# Side-chain changes in a minibinder against a bacterial Aha1-like protein

The target is a bacterial Activator of Hsp90 ATPase homologue 1/2-like C-terminal domain-containing protein, and the binder is a helical minibinder of 85 residues.

Target sequence: MGRTDRASRVIAAPPATVYSALLDRESLEVWLPPDGMRGRVEQWDPRPGGGFRMVLTYLDPADSPGKTSDATDVVDVGFAALVPPERVVQRAVFEAEDPSYAGTMTMTWHLTATGEGTEVTVTATDVPPGIEQAVHEAGIASSLANLASYLEAAD

Starting binder: GREDLSPEIRRIFDNILDLLEGVERIVEENEESGDYREGNKKLSRAVHLLQRHGREIGRQSPEAKAELLERLRRANERLQEADRR

Computed backbone of the complex, before any changes:
């Protein structure tokens, strides 16, 4: 067993609502991309054995310094398991030239009903060595905060 | 440390530190409102820059990278604790 990266958050929405946001193309384009990036979901197939491609584009070119013309990051995501409304298992492959990002990362979303809404726990295993655990856990926590903001706010 | 970084990488290092300090400042300044959305935005951007550039920062100075990772851990912990309240 290798490294497990983890973060969790209670979101003030029912499990079915949270689950739907994980499986909705338009929602994923809004809440999933990191700040400073725009996300576009391609090849959308929300079934076991299906998946999608996330194309992330830097909004500020200064955040992509010095490297050749590539202003995008691409992640291919497969849905290994879909267990509504409580679990989504994803297998993610990064399209990167740096071999430290090679391999297939497993991301599991566990949704547990609470009196206040849903406890969402994300675990990642088989994490590429180019991704530092502290950085990845902070990134997962940030994504959970974005999801909460998306679902909780009447923005 | 920071003095070992090339000018280009030092600029990125400074940017990440500024973002993380901003997260902590937002936590301190927004305890009454409970609105930490700007803190989450700054944290997300700092994470992104560190994911993109962290290997090169560490290659030039393991100590500089360690400083960023410790500051990130602290900022994230404070923000998540505050955001739960």
């Amino acid at each position: 067993m290798g490294r497990t990266d983890r973060a969790s958050r209670v979101i003030a929405a029912p499990p079915a609502t949270v689950y739907s946001a994980l499986l909705d193309r338009e929602s994923l384009e809004v809440w999933l991309p990191p700040d400073g990036m725009r996300g576009r979901v391609e090849q959308w197939d929300p079934r076991p054995g299906g998946g999608f491609r996330m194309v992330l584009t830097y909004l500020d070119p200064a955040d992509s310094p010095g490297k050749t013309s590539d202003a995008t990051d691409v992640v291919d995501v497969g849905f290994a398991a879909l267990v509504p409304p409580e679990r989504v298992v994803q297998r993610a492959v990064f399209e990167a030239e740096d071999p430290s990002y090679a391999g297939t990362m497993t991301m599991t979303w566990h949704l547990t009903a609470t009196g206040e809404g849903t406890e969402v726990t994300v675990t990642a295993t088989d994490v590429p060595p180019g991704i530092e655990q502290a950085v990845h856990e902070a990134g997962i926590a940030s994504s959970l905060a974005n999801l909460a903001s998306y679902l909780e706010a009447a923005d | 440390g920071r003095e070992d970084l090339s000018p280009e990488i030092r600029r990125i290092f400074d940017n990440i530190l500024d973002l993380l300090e901003g997260v902590e400042r937002i936590v301190e300044e927004n305890e009454e409102s409970g609105d930490y959305r700007e803190g989450n935005k700054k944290l997300s951007r700092a994470v992104h820059l560190l994911q993109r550039h962290g290997r090169e920062i560490g290659r030039q100075s393991p100590e500089a990278k360690a400083e960023l990772l410790e500051r990130l851990r602290r900022a994230n912990e404070r923000l998540q604790e505050a955001d739960r309240r």

All structures and binding outcomes described here are computed, and none has been measured.

Binder helix 2 supplies most of the interface. It lies against a nonpolar helical patch of the target (V135, A138, G139) and reaches target Y58 and the acidic D35, D63, D73 and D98. Helix 3 runs from target E132 past A141 to R9, while helix 1 touches target P65. Each mutant is compared with the working design, the best one so far.

## 1. L49H/L72F

L49H/L72F is a poorer predicted binder than the starting design and is set aside. Binder H49 keeps leucine's contact with target D63 and adds Y58, while F72 stays on target V135 and A138. Nearby, binder R52 loses target Y58 and binder N76 loses target A138. The new rings may displace their neighbours, but their effects cannot be separated.

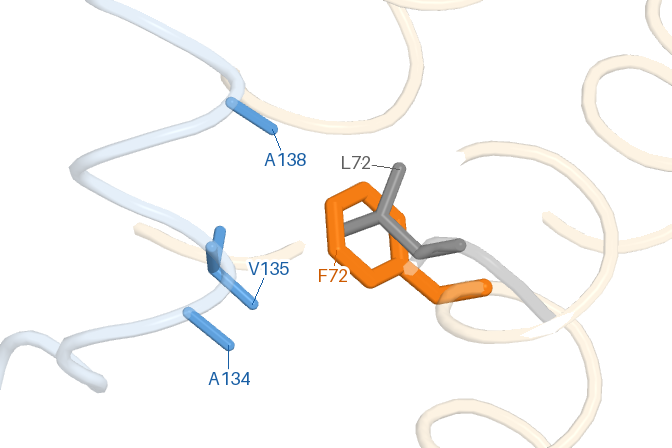
L72F beside target A134, V135 and A138, with the old side chain in gray, the new one in orange and target residues in blue. Each close-up shows one of several predicted models, with close polar atoms joined by dashes; a bond that most other predictions lack is treated as absent in the text.

## 2. R11E/L72S

R11E/L72S leaves predicted binding about the same and is not kept. Binder R11 only grazes target A62 and P65, and E11 has no stable partner. The small, polar S72 gives up leucine's packing against target V135 and A138, which suggests that this packing is dispensable.

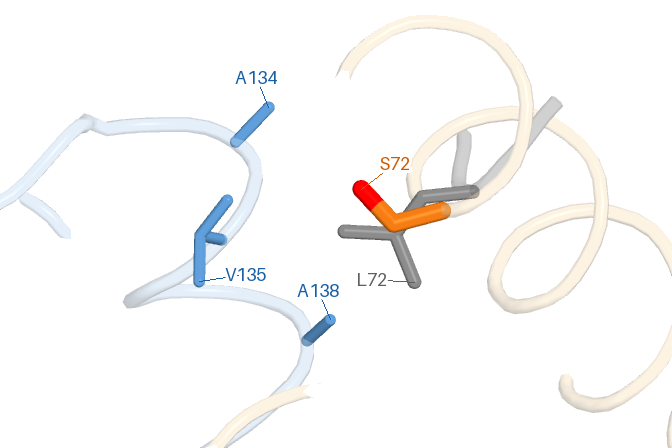
L72S near target A134, V135 and A138.

## 3. S44T/Q80M

S44T/Q80M gives a far poorer predicted binder and is dropped. Binder T44 trades serine's hydrogen bond to the target D35 backbone for one to target S142, and meets target P34. M80 loses glutamine's contact with target A141, and binder H48 loses its hydrogen bond to target Y58. Threonine's extra methyl may crowd the interface, though either change could be responsible.

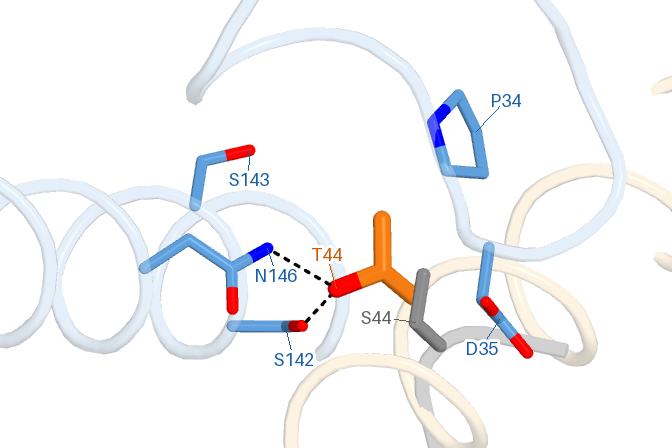
S44T among target P34, D35, S142 and N146.

## 4. G39A/N40Q

G39A/N40Q is a better predicted binder and becomes the working design. Binder position 39 makes no lasting target contact either way, and Q40 rests on target A145 as asparagine does. The contacts do not explain the gain, since binder Q51 and R52 actually lose polar links to target Y101, Y58 and D73. Both new residues favor helices more than the old ones, so they may stabilize helix 2.

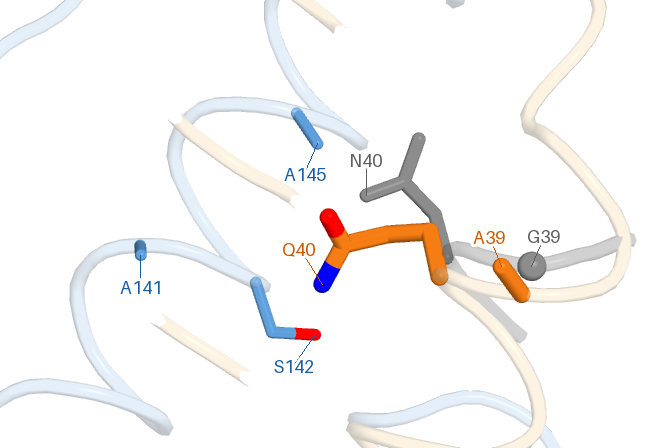
G39A/N40Q with target A141, S142 and A145.

## 5. R45K

R45K makes no appreciable difference to predicted binding, so arginine stays. In the current working design, binder R45 has no steady partner, and lysine only brushes target D63. The change preserves the positive charge near acidic target loops, which may be why it is tolerated.

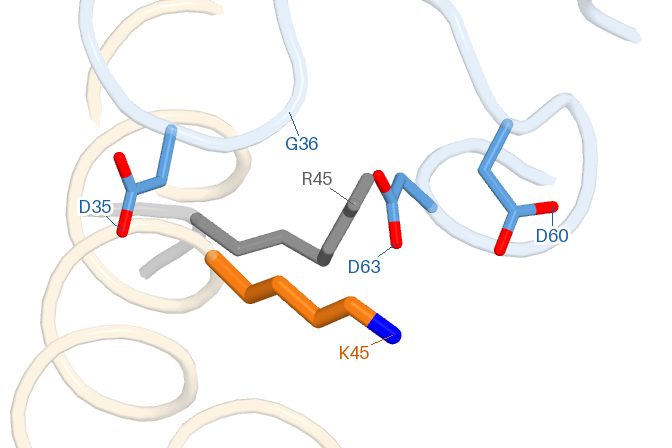
R45K near target D35, G36, D60 and D63.

## 6. S44G/R73G

With S44G/R73G the design is a better predicted binder, and both changes carry forward. In the working design, binder S44 touches target D35 and hydrogen-bonds to target S142, whereas G44 bonds to S142 through its backbone. G73 gives up only a marginal contact with target A134.

Binder Q40 gains a backbone hydrogen bond to target S142, R45 a salt bridge to target D35, and E8 a contact with target P65. Removing the serine side chain may let helix 2 sit closer, although R73G could also contribute.

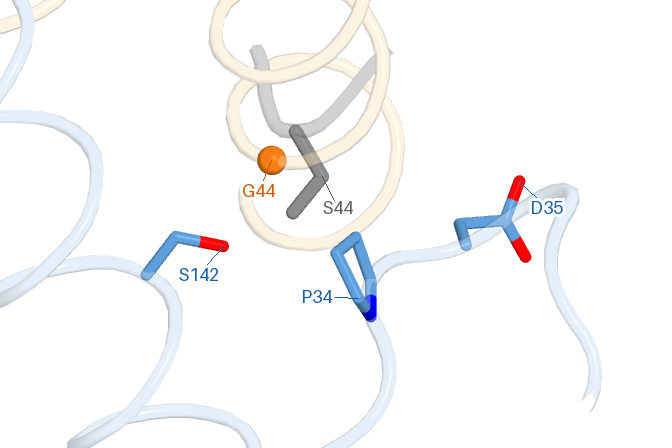
S44G facing target P34, D35 and S142.

## 7. K41Y/Q80L

A far poorer predicted binder results from K41Y/Q80L, which is discarded. Binder Y41 still touches target D35 and adds a backbone hydrogen bond to it, but removes a positive charge beside that acid. L80 barely reaches target A141, on which glutamine rests. The contacts just gained by binder E8, Q40 and R45 disappear. Both the lost charge and the lost glutamine are plausible causes.

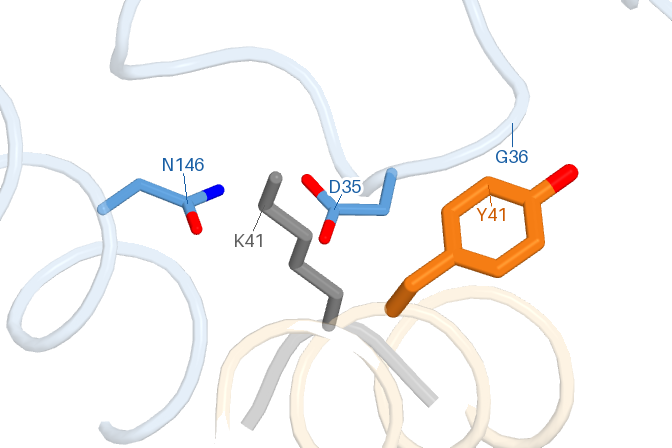
K41Y beside target D35, G36 and N146.

## 8. E8L/D83Q

The E8L/D83Q mutant is a poorer predicted binder, and the working design stands. Binder L8 retains little of glutamate's contact with target P65. Q83 replaces a salt bridge to target R9 with a hydrogen bond, and binder H53 and Q80 stop packing against target P65 and A141. Losing the charge pair is a likely cost, though it is not tested alone.

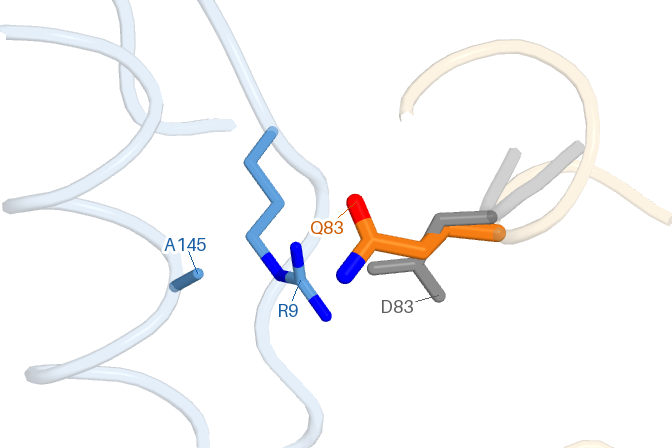
D83Q with target R9 and A145.

## 9. G44I/V47L

G44I/V47L is a far poorer predicted binder and is not retained. Before the changes, the binder G44 backbone bonds to target S142, and V47 fits against target V135, A138 and G139. The mutant cannot be placed reliably on the target, so its contacts are unknown. Two larger side chains on the same face may hold helix 2 off the surface.

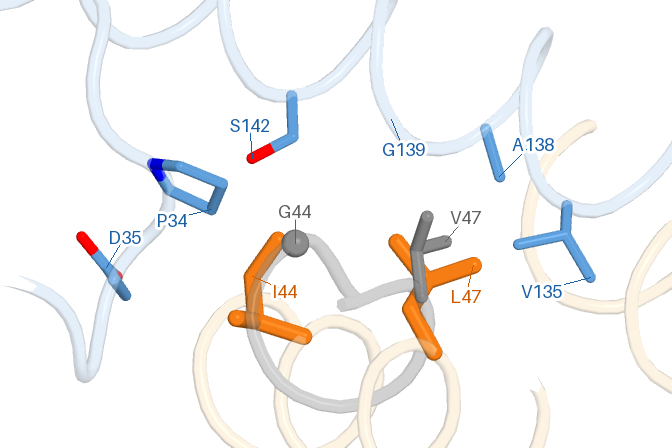
G44I/V47L with target P34, D35, V135, A138, G139 and S142.

## 10. H48R/D83R

H48R/D83R yields a poorer predicted binder, so neither change is kept. Binder R48 still lies against target P34, M37 and Y58 but lacks histidine's hydrogen bonds to target Y58 and D73. R83 puts a positive charge next to target R9, where aspartate forms a salt bridge. Binder Q40 and R45 also lose polar links to target S142 and D35. Lost hydrogen bonds and charge repulsion may both count.

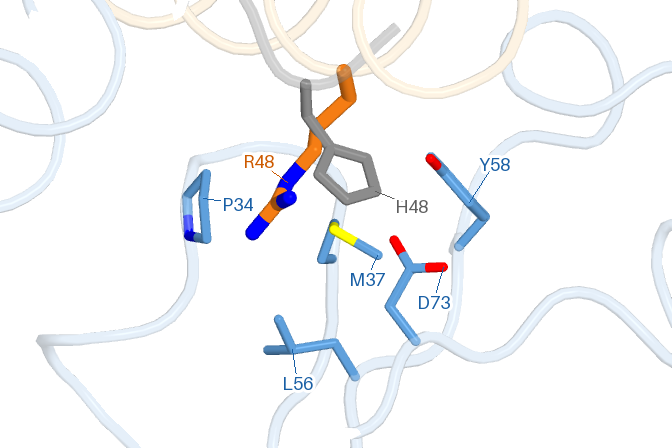
H48R among target P34, M37, Y58 and D73.

## 11. H53R/R55E

H53R/R55E is a poorer predicted binder than the working design and is dropped. Binder H53 hydrogen-bonds to the target D63 backbone and rests on P65, whereas arginine only skims that loop. E55 loses arginine's salt bridge to target D98 and sits near the like-charged target E132. This pair alone cannot show which loss matters.

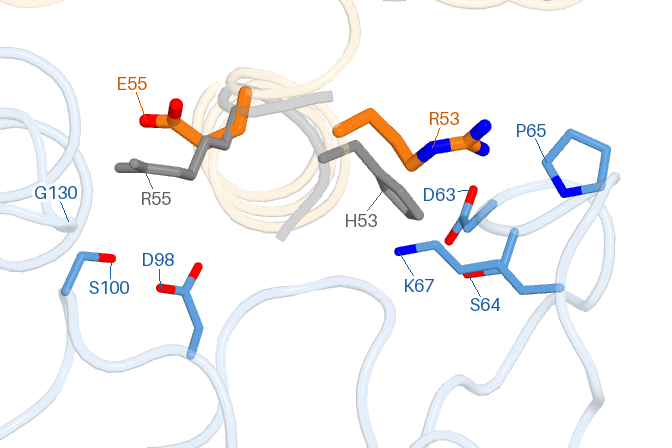
H53R/R55E near target D63, S64, P65 and D98.

## 12. R45W/R55S

Predicted binding is essentially unchanged by R45W/R55S, which is not adopted. Binder W45 lies on target G36 in place of arginine's salt bridges to target D35 and D63, and S55 loses the bridge to target D98. Either these bridges add little, or new packing, including binder H48 on target G36, offsets their loss.

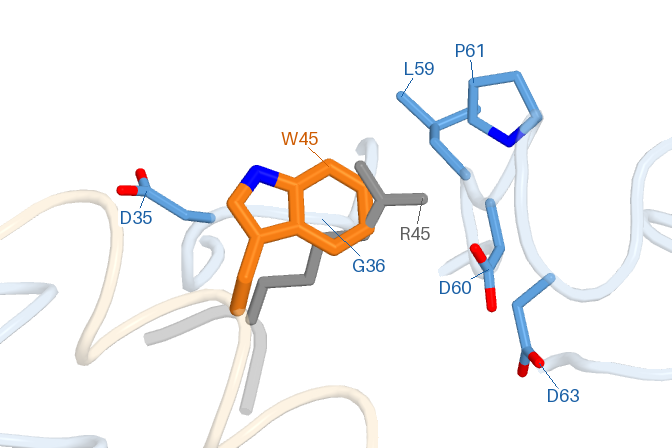
R45W beside target D35, G36, D60 and D63.

## 13. V47A

V47A produces a better predicted binder and joins the working design. Binder V47 contacts target V135, A138 and G139, while alanine touches only A138. This single change therefore helps despite making less contact. Target A138 and G139 present a fairly flat surface, which a short, helix-favoring side chain probably suits better than branched valine.

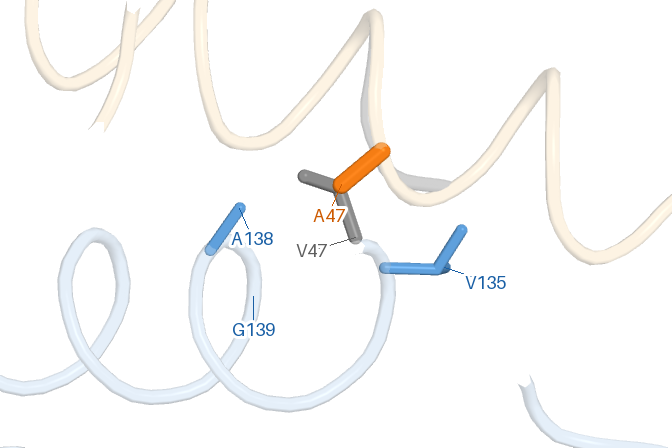
V47A facing target V135, A138 and G139.

## 14. L43I/R45P

L43I/R45P makes a far poorer predicted binder and is set aside. Binder I43 loses leucine's contact with target A138, and P45 touches target D35 without arginine's salt bridges. The backbone bonds from binder Q40 and G44 to target S142 vanish, as does the contact of A47 with target A138. Proline likely distorts helix 2, though a cost from isoleucine cannot be excluded.

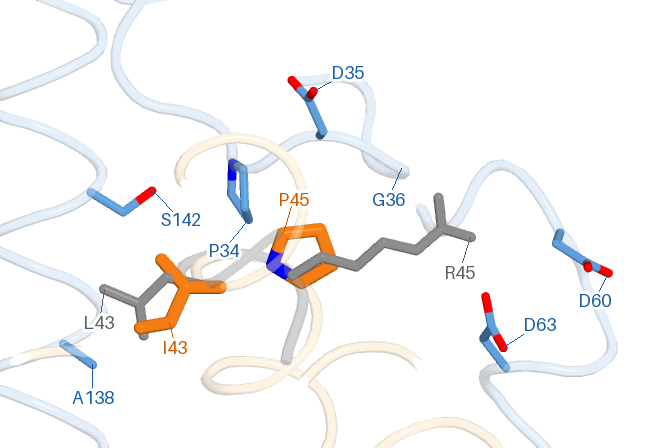
L43I/R45P with target D35, D63, A138 and S142.

## 15. R55E

On its own, R55E is about as good a predicted binder as the working design, which stays in place. Binder E55 turns a salt bridge with target D98 into a like-charge pairing, apparently at little cost. This points to H53R as the likelier liability in mutant 11, although that mutant also has valine at binder position 47.

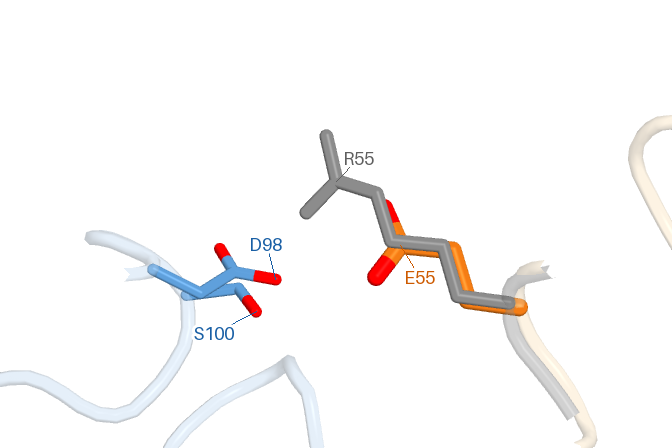
R55E near target D98 and S100.

## 16. E8D/R11G

E8D/R11G has little effect on predicted binding and is not carried forward. Binder D8 keeps glutamate's charge and its contact with target P65, and position 11 has no stable partner before or after. Binder I12 gains a contact with target D63. This edge of the interface appears tolerant.

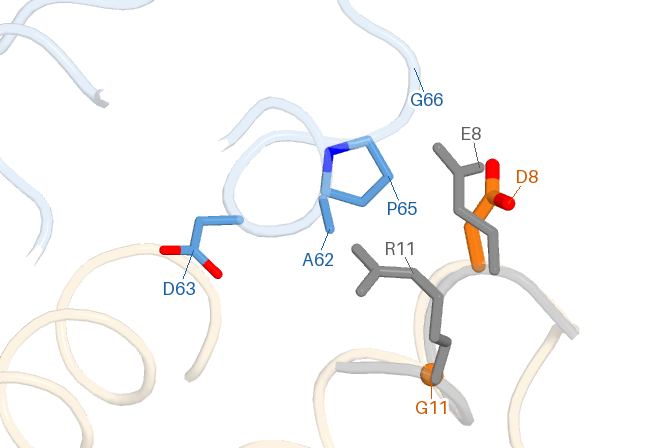
E8D/R11G beside target A62, D63, P65 and G66.

## 17. R11T/L43V

R11T/L43V is a comparable predicted binder, leaving the working design as it is. Binder position 11 remains free of steady contacts, and V43 only grazes target A138 and S142, where leucine packs against A138. Binder A47 gains target V135, while N15 and G44 lose hydrogen bonds to target D63 and S142. These shifts may be minor or may cancel.

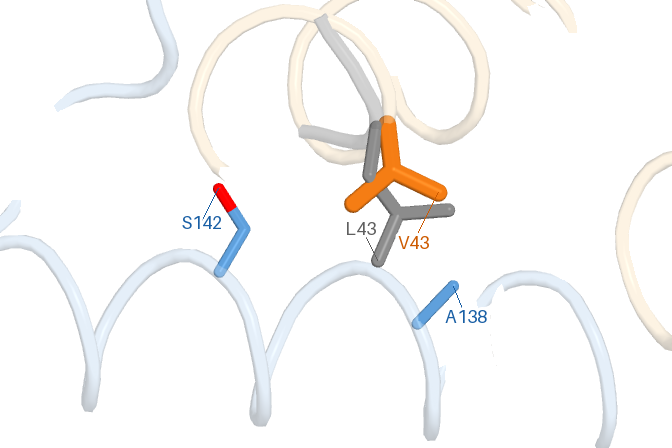
L43V with target A138 and S142.

## 18. Q40L/R45N

With Q40L/R45N the design is a far poorer predicted binder, and neither change is retained. Binder L40 keeps glutamine's contacts with target S142 and A145, while N45 touches target D35 but forms no salt bridges. Binder G44 loses its bond to target S142, and Q80 leaves target A141. Mutant 12 tolerates losing the same bridges, so their loss alone seems an incomplete explanation. Asparagine's weak helix preference or leucine at position 40 may shift the helix.

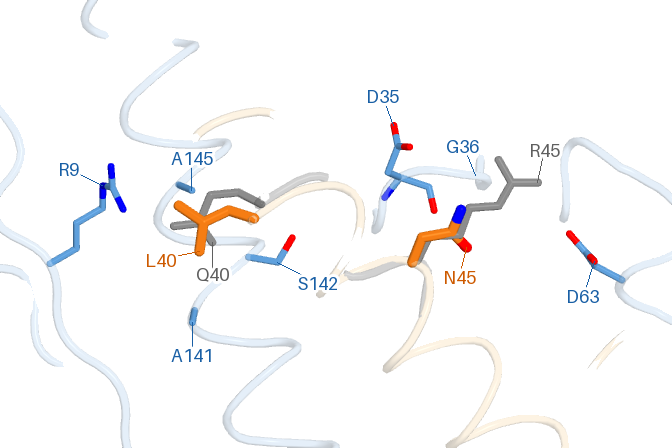
Q40L/R45N among target D35, D63, S142 and A145.

## The best design and what the predictions favor

The best design is mutant 13, which carries G39A/N40Q/S44G/V47A/R73G relative to the start. It is a far better predicted binder than the starting design, and its interface is modelled with confidence.

Final binder: GREDLSPEIRRIFDNILDLLEGVERIVEENEESGDYREAQKKLGRAAHLLQRHGREIGRQSPEAKAELLERLGRANERLQEADRR

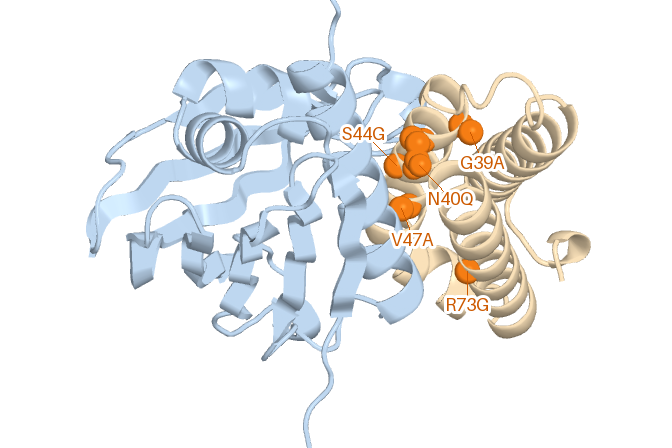
The whole final complex, with the target in pale blue, the binder in pale orange and side chains that differ from the start as orange spheres.

The predictions favor a binder whose helix 2 presents small residues to the target helix around A138 and S142. Alanine at binder position 47 has direct support. Glycine at 44, alanine at 39 and glutamine at 40 are supported only by paired changes.

Around this core, the favored binder keeps polar side chains with specific partners: H48 for target Y58 and D73, H53 for the target D63–P65 loop, K41 beside target D35, Q80 on target A141 and an acidic D83 opposite target R9. Every mutant that replaces one of these is a poorer predicted binder, although each carries a second change.

Binder positions 11 and 55 are permissive, position 45 accepts lysine or tryptophan, and smaller residues are tolerated at 43 and 72 in the combinations tried. The predictions argue against bulky or branched side chains at 44 and 47, helix-disfavoring proline or asparagine at 45, and a positive charge facing target R9.